# Tuning an antibody against a helix-hairpin-helix protein

The target is a helix-hairpin-helix DNA-binding motif class 1 domain-containing protein from Pseudomonadota.

Target sequence: MASTRERASTREKTSTTNKAPTKKTLKAVKVNQATWQELAQSLPGIGEKRARAIVDYRKKNGKFKKADDLLNIPGIGEKILREMKPYLKI

Starting antibody Fv, numbered sequentially along each chain: VH: EVQLVESGGGVVQPGGSLRLSCVASGFTFSKTGMNWVRQAPGKGLEWVAFVGYDGSKQYYAESVRGRFTISRDDSKNTVFLQMDSLRPEDTAIYYCAKETDLDSDSDSDYYFEHWGQGTLVTVSS VL: QSALTQPASVSGSPGQSITISCTGTSSDNLRYAEFSWYRQHPGEAPKAIIFDDSKRPSGISNRFSGSKFGNTASLTISGLQAEDEADYYCAAFINIKRILFGGGTKVTVL

In silico complex, binder last:
Amino acid sequence: MASTRERASTREKTSTTNKAPTKKTLKAVKVNQATWQELAQSLPGIGEKRARAIVDYRKKNGKFKKADDLLNIPGIGEKILREMKPYLKI
Amino acid sequence: EVQLVESGGGVVQPGGSLRLSCVASGFTFSKTGMNWVRQAPGKGLEWVAFVGYDGSKQYYAESVRGRFTISRDDSKNTVFLQMDSLRPEDTAIYYCAKETDLDSDSDSDYYFEHWGQGTLVTVSS
Amino acid sequence: QSALTQPASVSGSPGQSITISCTGTSSDNLRYAEFSWYRQHPGEAPKAIIFDDSKRPSGISNRFSGSKFGNTASLTISGLQAEDEADYYCAAFINIKRILFGGGTKVTVL
Repeated sequence: MASTRERASTREKTSTTNKAPTKKTLKAVKVNQATWQELAQSLPGIGEKRARAIVDYRKKNGKFKKADDLLNIPGIGEKILREMKPYLKI
Repeated sequence: EVQLVESGGGVVQPGGSLRLSCVASGFTFSKTGMNWVRQAPGKGLEWVAFVGYDGSKQYYAESVRGRFTISRDDSKNTVFLQMDSLRPEDTAIYYCAKETDLDSDSDSDYYFEHWGQGTLVTVSS
Repeated sequence: QSALTQPASVSGSPGQSITISCTGTSSDNLRYAEFSWYRQHPGEAPKAIIFDDSKRPSGISNRFSGSKFGNTASLTISGLQAEDEADYYCAAFINIKRILFGGGTKVTVL
């Protein structure tokens, strides 16, 4: 069965500033420190628009304190939050 | 076929209370977030409240926070809106609306997918 | 807090295209907000016609199209028909906790 992650993991898609290696431990992303590129690569259901919204939100409103705080981000409802939780580090 | 049937509207005095019900069918209620949206006579739409699929999250518009309580009973496929300390500006048709459920194929499809026909609440002295 | 501004009314003749704008008065969160559009015929409940800025629910004609540019969402109705005469509301999902509606636009088919 083909992987659905093909477009997020290829080097041809990322800029030369992509710092995330493919190691298992690097799939859990630090939401308060990560770049929007790292968020988009690591979090299911999170593309560029939502990743930039996360970064802009934390710049304006301060660090996230718990996973449910991500419900403040446009497009992140209960489904997306449930799917992304295993990959979050607060 | 999705159906949402609101009830419990009526005429009350300012300061009074009402409890609205919305009975749902035709979808997996326990995997679906539910909303109340109201429309004052001759006016536009205003979001009122949300309850998450498992009941653990409730959110309210500022205009009703502290006065209204949304809840759900999955054994009856029913969402409720308890309305206390009613004011004349709460006069409206109250619609129950569902989101897409957790098993939807879409990554971003939360909108008011289906609506009931509404129940009228009139608050007047 | 910000409001969504829609024209009070828009009219067109059968077969024409019309566009309804929906503009926020604040750029806060609206840059990333997801817009939806609802049609309401007199005496009826609203019905979703556009979600996620530009997608159509099943059963909605491709005569309805949505777009977003900056702080403005737009609904275009092409091939205008008598049944399109209704009130149209935009909504912005700022997040799951905060949903804004526009004031509504009455569409008249001449």

Every structure and effect on binding described here is a computed prediction, not a measurement.

## 1. Heavy-chain Y53S+L102A

Pairing Y53S in CDR-H2 with L102A in CDR-H3 leaves the ranking about unchanged. Heavy-chain Tyr53 rests against target Glu78 and hydrogen-bonds to it through the backbone. Serine keeps that bond and trades the ring contact for a side-chain hydrogen bond. Heavy-chain Leu102 lies against target Glu78, Lys79 and Arg82, whereas alanine only grazes the last two, and the pose shifts. The new bond may offset the lost packing. The starting design remains the parent.

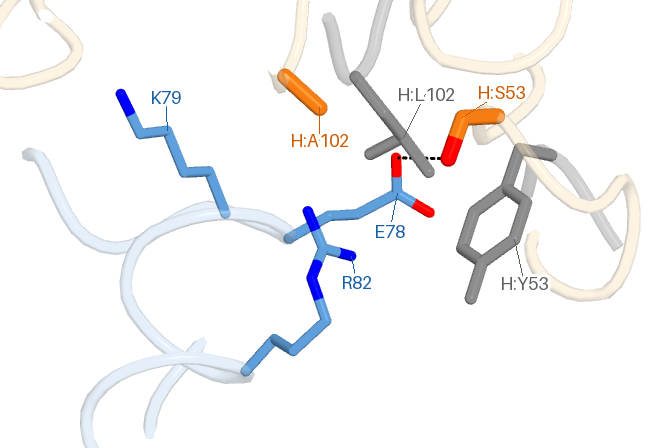
Heavy-chain Y53S+L102A beside target Glu78, Lys79 and Arg82, with old side chains in gray, new ones in orange and target residues in blue. Here and below, any dashes link polar atoms that lie close in one sampled model; only those that persist from model to model count as bonds in the text.

## 2. Heavy-chain G33T+S106D

G33T in CDR-H1 with S106D in CDR-H3 gives a predicted loss. Heavy-chain residue 33 only brushes target Glu78 as either glycine or threonine, and heavy-chain Asp106 keeps serine's backbone hydrogen bond to target Lys79. These contacts do not explain the drop.

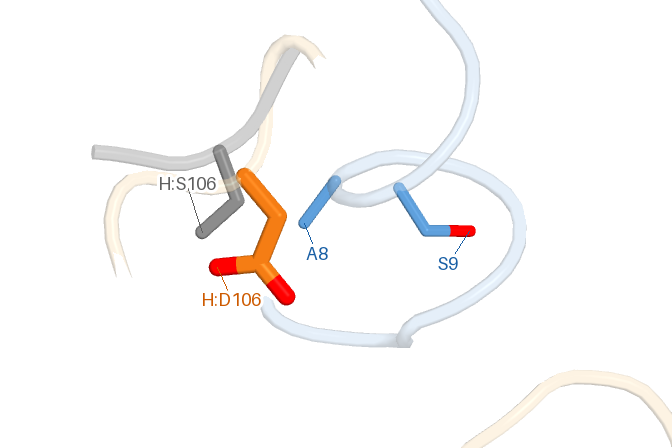
Heavy-chain S106D with target Ala8 and Ser9, the parent overlaid on the new pose.

## 3. Light-chain A33G+I96L

The variant combining A33G in CDR-L1 and I96L in CDR-L3 ranks worse. Light-chain Ala33 skims target Lys49 and Pro74, while glycine gains a backbone hydrogen bond to that lysine. Light-chain Ile96 sits against target Leu71, but leucine meets target Gly77 instead as the pose moves. Losing a hydrophobic partner may outweigh the new bond, or glycine may loosen its loop.

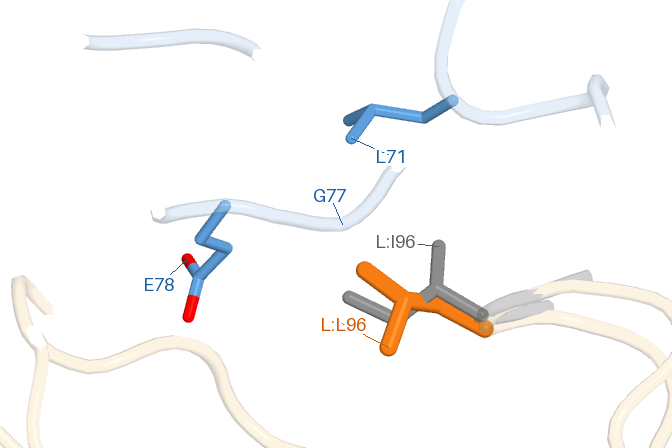
Light-chain I96L near target Leu71, Gly77 and Glu78.

## 4. Light-chain E34M+N95R

The calculation disfavors E34M in CDR-L1 together with N95R in CDR-L3. Light-chain Glu34 forms a salt bridge with target Arg50. Neutral methionine cannot, and it settles against target Lys49 and Gly75 in an altered pose. Light-chain residue 95 touches target Asn72 either way, so the missing salt bridge is the likelier cause.

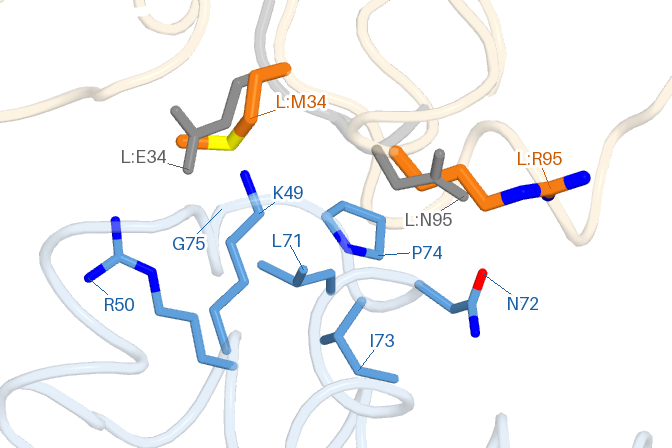
Light-chain E34M+N95R with target Lys49, Arg50 and Leu71 through Gly75.

## 5. Heavy-chain G52L+Y53L

Two adjacent CDR-H2 mutations, G52L+Y53L, bring a large predicted loss. In the parent, heavy-chain Gly52 lies just within reach of target Glu78, which heavy-chain Tyr53 holds with its ring and backbone. The variant cannot be placed reliably, so its contacts are unknown. One possibility is that the loop has no room for leucine in place of glycine.

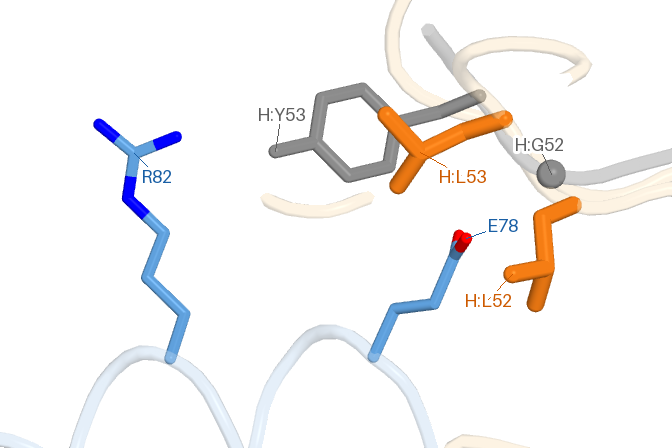
Heavy-chain G52L+Y53L with target Glu78 and Arg82.

## 6. Heavy-chain G52A + light-chain D28S

With heavy-chain G52A and light-chain D28S, the antibody is predicted to bind more weakly. Heavy-chain Ala52 makes the same marginal contact with target Glu78 as glycine, and light-chain residue 28, in CDR-L1, has no lasting target contact in either form. The pose changes, but the contacts offer no clear cause.

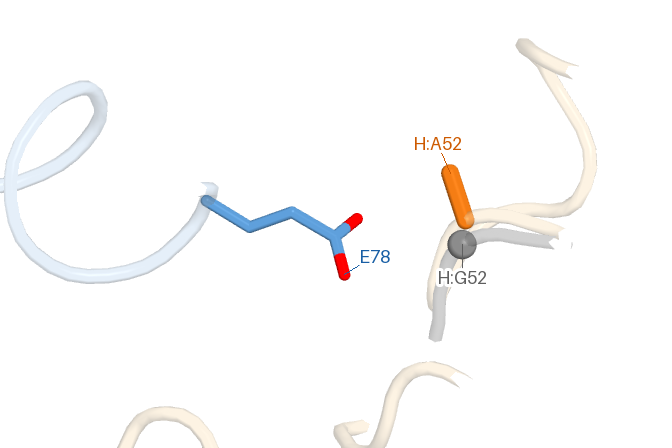
Heavy-chain G52A next to target Glu78.

## 7. Heavy-chain G52N+S106D

G52N+S106D is inferior by the score. Heavy-chain Asn52 presses against target Glu78 and hydrogen-bonds to it, while heavy-chain Asp106 retains the backbone bond to target Lys79. In the shifted pose, heavy-chain Lys57 gains a salt bridge to target Glu78, heavy-chain Asp54 no longer sits near that like charge, and heavy-chain Tyr110 reaches target Gly77.

Against these apparent benefits, heavy-chain Tyr53 loses its backbone bond to target Glu78. Every replacement of heavy-chain Gly52 has accompanied a loss, suggesting that the loop's shape depends on glycine, though none is tested alone.

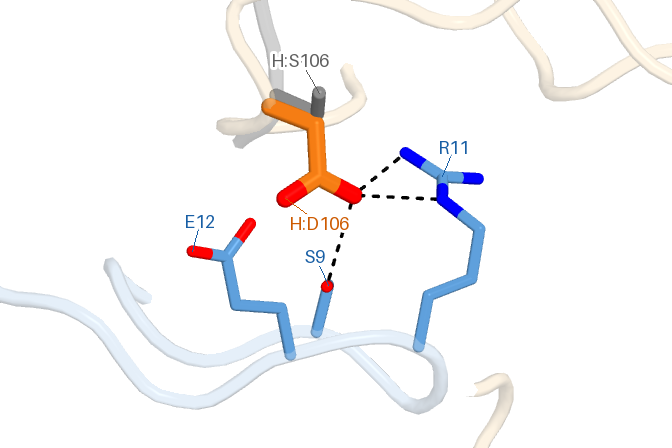
Heavy-chain S106D with target Ser9, Arg11 and Glu12, the parent overlaid on the new pose.

## 8. Heavy-chain Y53F + light-chain Y32S

Heavy-chain Y53F with light-chain Y32S ranks worse than the parent. Phenylalanine preserves the contacts with target Glu78. The bigger change is in CDR-L1, where light-chain Tyr32 spreads across target Lys49, Arg52, Ala53, Asp56 and Pro74 and hydrogen-bonds to the aspartate. Serine reaches only the proline. The pose moves, and light-chain Arg31 loses its salt bridge to target Asp56. Uncovering this broad patch probably accounts for the loss.

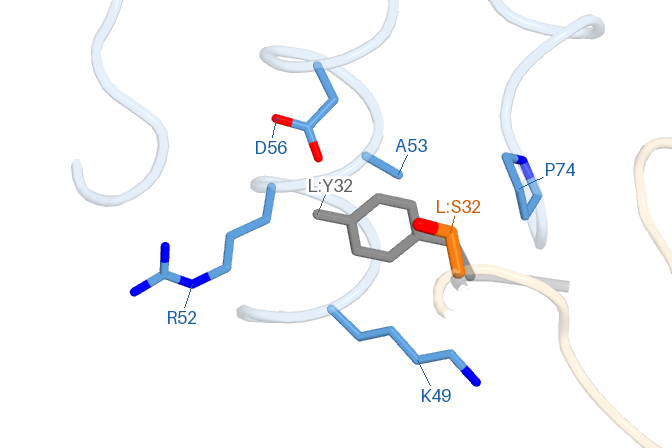
Light-chain Y32S among target Lys49, Arg52, Ala53, Asp56 and Pro74.

## 9. Heavy-chain S104D + light-chain K97N

A predicted loss follows from S104D in CDR-H3 plus K97N in CDR-L3. Heavy-chain residue 104 keeps its backbone hydrogen bond to target Lys79, with no salt bridge from the added charge. Light-chain Lys97 hydrogen-bonds to target Asn72, whereas the shorter asparagine finds no stable partner. That may cost more than heavy-chain Tyr110 gains by meeting target Gly77 in the adjusted pose.

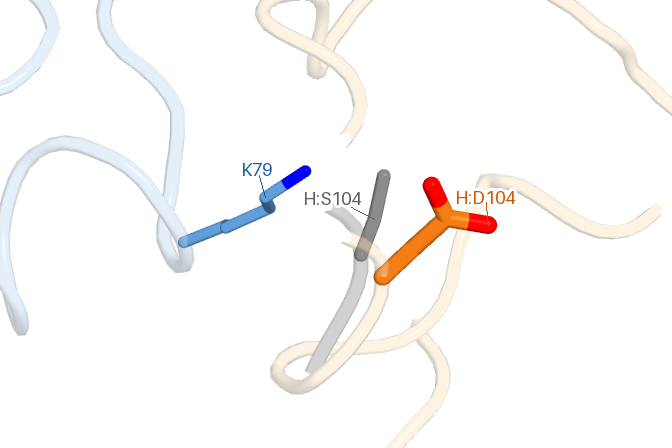
Heavy-chain S104D beside target Lys79, the parent superimposed on the new pose.

## 10. Heavy-chain K57S+L102V

K57S in CDR-H2 with L102V in CDR-H3 is strongly disfavored by the calculation. The parent's heavy-chain Lys57 pairs with target Asp68 and leans on target Leu71, while heavy-chain Leu102 covers target Glu78, Lys79 and Arg82. No trustworthy pose emerges for the variant. Since alanine at position 102 is tolerated in variant 1, suspicion falls on removing the long, positive lysine, although branched valine could bring its own problems.

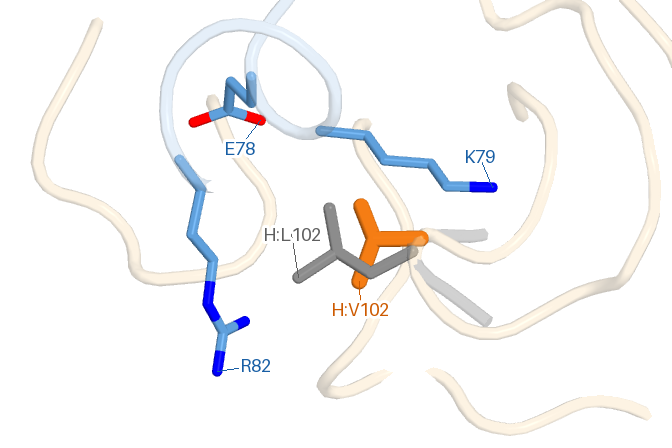
Heavy-chain L102V with target Glu78, Lys79 and Arg82, the variant placed on the parent's pose.

## 11. Heavy-chain K57R+D109E

K57R in CDR-H2 with D109E in CDR-H3 is predicted to bind more tightly. Both mutations keep their charge and extend their reach. Heavy-chain Arg57 retains the contacts with target Asp68 and Leu71 and adds packing and a salt bridge with target Glu78, though it approaches the positive target Lys85.

Heavy-chain Asp109 has no persistent contact, but glutamate lies against target Gly77 and Lys79 and hydrogen-bonds to the backbone of target Glu78 and Lys79. These residues begin a helix, where exposed backbone NH groups suit a carboxylate. As the pose shifts, heavy-chain Tyr110 also touches target Gly77 and bonds to its backbone. Either mutation could drive the gain, and both carry forward in the new parent.

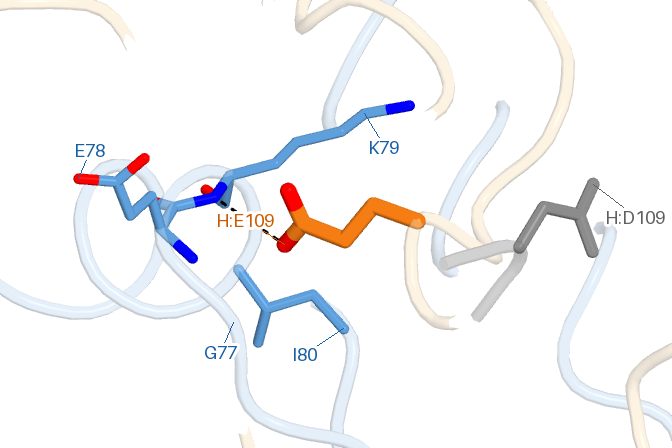
Heavy-chain D109E with target Gly77, Glu78, Lys79 and Ile80, the previous parent overlaid on the new pose.

## 12. Heavy-chain T100P+Y110H

The CDR-H3 pair T100P+Y110H is superior by the score. Heavy-chain Tyr110 lies along target Gly75, Ile76 and Gly77, bonding to the backbone of the last. The smaller histidine concentrates on target Gly75, touching it and hydrogen-bonding to its backbone. Heavy-chain residue 100 has no regular target contact before or after. Proline may stiffen the loop, and histidine may fit the target's tight turn better, but their effects cannot be separated. This variant becomes the parent.

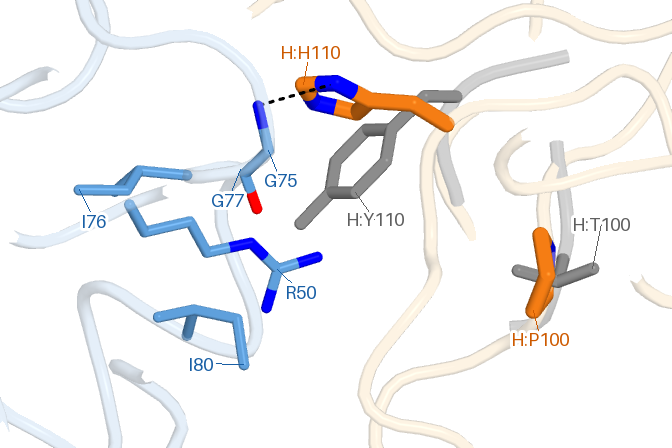
Heavy-chain T100P+Y110H with target Arg50, Gly75, Ile76, Gly77 and Ile80.

## 13. Light-chain Y32F+I96M

Y32F+I96M comes out about level with the parent. Light-chain Phe32 covers the same patch as tyrosine without the hydrogen bond to target Asp56. Light-chain Met96 keeps target Leu71 and extends to target Gly77 and Glu78. The ring seems to matter more than the hydroxyl, unless methionine is masking a loss. Neither mutation is kept.

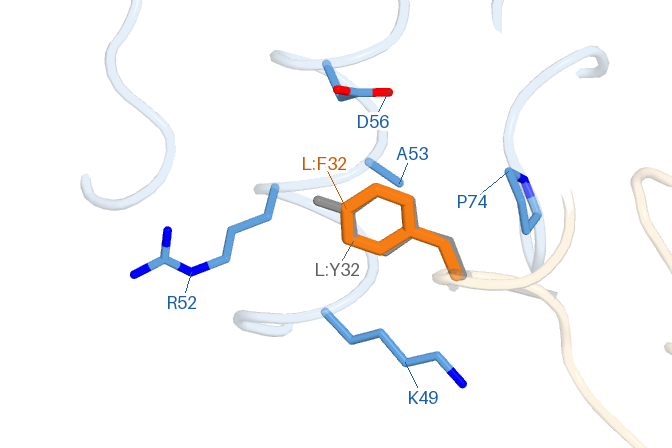
Light-chain Y32F among target Lys49, Arg52, Ala53, Asp56 and Pro74.

## 14. Heavy-chain R57K+E109D

Restoring two starting residues with R57K+E109D ranks worse. Heavy-chain Lys57 holds target Asp68 and Leu71 but lets go of target Glu78. In the parent, heavy-chain Glu109 bonds to the target backbone all the way from Gly77 to Ile80, while aspartate reaches only target Lys79. The pose shifts and heavy-chain Leu102 regains target Glu78. The result supports the value of the longer pair, again without separating them.

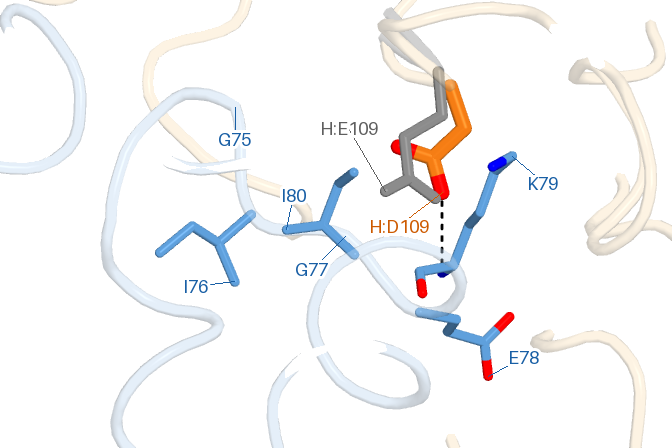
Heavy-chain E109D alongside target Gly75 through Ile80.

## 15. Heavy-chain Y53Q + light-chain Y32S

Combining heavy-chain Y53Q with light-chain Y32S produces a large predicted loss. Glutamine keeps the backbone bond to target Glu78 but loses the ring's packing, and serine again retains only target Pro74 from tyrosine's broad patch. Elsewhere, heavy-chain Phe50 leaves target Glu78, and hydrogen bonds disappear between heavy-chain His110 and target Gly75 and between light-chain Ala33 and target Lys49. Removing both rings appears to loosen the interface across both chains.

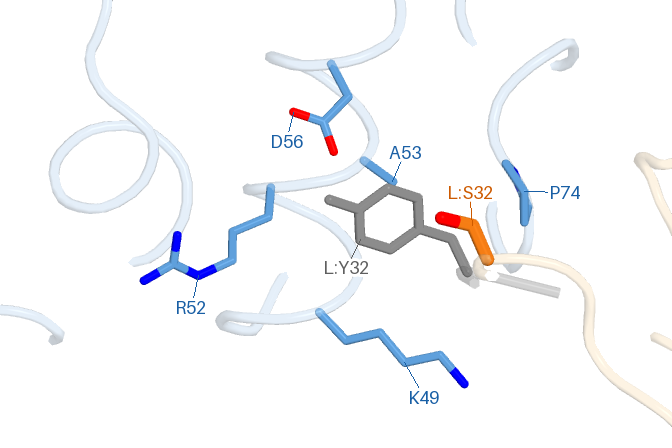
Light-chain Y32S with target Lys49, Arg52, Ala53, Asp56 and Pro74.

## 16. Light-chain Y32R+E34K

The CDR-L1 variant Y32R+E34K is predicted to bind far more weakly. Light-chain Arg32 forms a salt bridge with target Asp56 and touches target Ala53 and Pro74, covering less than tyrosine does. Light-chain Lys34 gives up glutamate's salt bridge to target Arg50 and its contact with target Gly75.

In the changed pose, light-chain Ile96 gains target Glu78, but heavy-chain Asp107, Glu109 and His110 lose hydrogen bonds to target Arg50, Glu78 and Gly75, respectively. Extra positive charge is probably a poor match for a target helix bearing Lys49, Arg50 and Arg52.

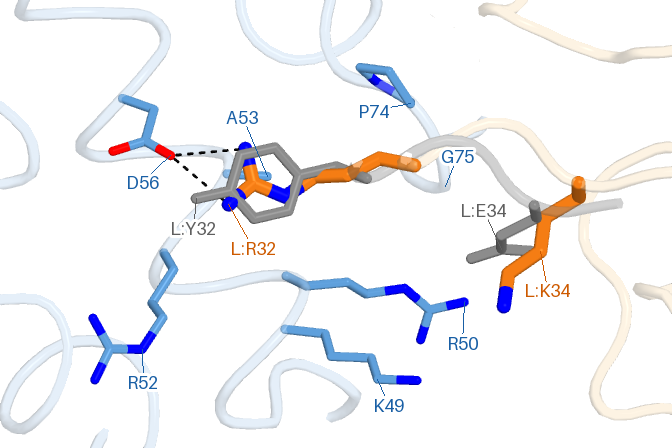
Light-chain Y32R+E34K with target Lys49, Arg50, Arg52, Ala53, Asp56, Pro74 and Gly75.

## 17. Light-chain Y32I+F93Y

Y32I in CDR-L1 with F93Y in CDR-L3 is far inferior by the score. Light-chain Ile32 keeps only target Lys49 and Pro74, while light-chain residue 93 exchanges a glancing contact with target Pro74 for one with target Gly77. Light-chain Arg31 loses its salt bridge to target Asp56, and heavy-chain Asp107 and Glu109 lose hydrogen bonds to target Arg50 and Ile80, respectively. Hydrophobicity alone seems unable to replace a flat ring, though F93Y may share the blame.

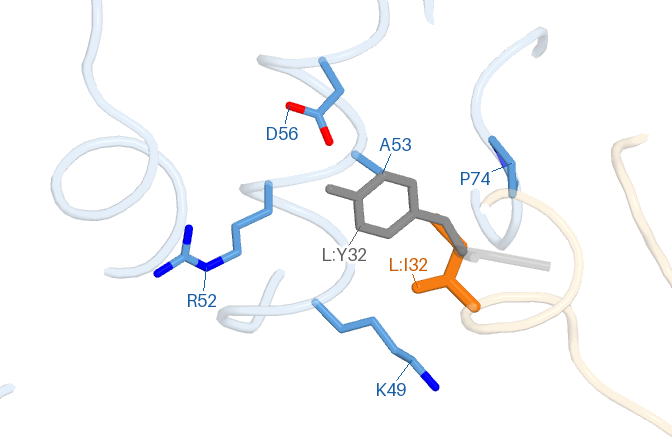
Light-chain Y32I among target Lys49, Arg52, Ala53, Asp56 and Pro74.

## The resulting design

The best design is variant 12, carrying heavy-chain K57R+T100P+D109E+Y110H and an unchanged light chain. It ranks far better than the start, and its interface is predicted with confidence.

Final sequence: VH: EVQLVESGGGVVQPGGSLRLSCVASGFTFSKTGMNWVRQAPGKGLEWVAFVGYDGSRQYYAESVRGRFTISRDDSKNTVFLQMDSLRPEDTAIYYCAKEPDLDSDSDSEHYFEHWGQGTLVTVSS VL: QSALTQPASVSGSPGQSITISCTGTSSDNLRYAEFSWYRQHPGEAPKAIIFDDSKRPSGISNRFSGSKFGNTASLTISGLQAEDEADYYCAAFINIKRILFGGGTKVTVL

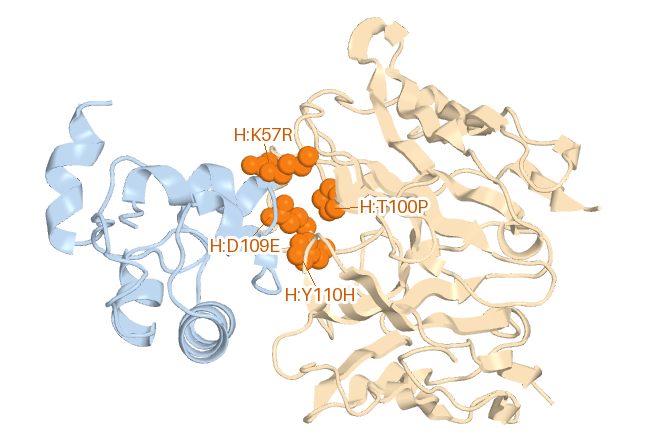
The whole final complex, with the target in pale blue, the antibody in pale orange and side chains that differ from the start as orange spheres.

## What this target wants from a binder

Around the target's Gly75 to Gly77 loop and the helix after it, the predictions favor long charged side chains: heavy-chain Glu109 to meet the exposed backbone, together with heavy-chain Arg57 to bridge target Asp68 and Glu78. They also favor heavy-chain His110 against target Gly75, in combination with heavy-chain Pro100.

Along the target helix from Lys49 to Asp56, they favor an aromatic ring at light-chain position 32 and an acid at light-chain position 34 facing target Arg50, with light-chain Arg31 pairing with target Asp56. Nearby, the preferred designs keep a hydrophobic light-chain residue 96 on target Leu71, and light-chain Lys97 within reach of target Asn72.

Heavy-chain positions 53 and 102 appear more forgiving, at least as a serine and alanine pair. The calculation disfavors variants that replace heavy-chain Gly52, cut heavy-chain residue 57 down to serine, remove the ring at light-chain position 32, or add positive charge opposite the target's basic helix. Because all mutations come in pairs, each single-position preference remains an inference.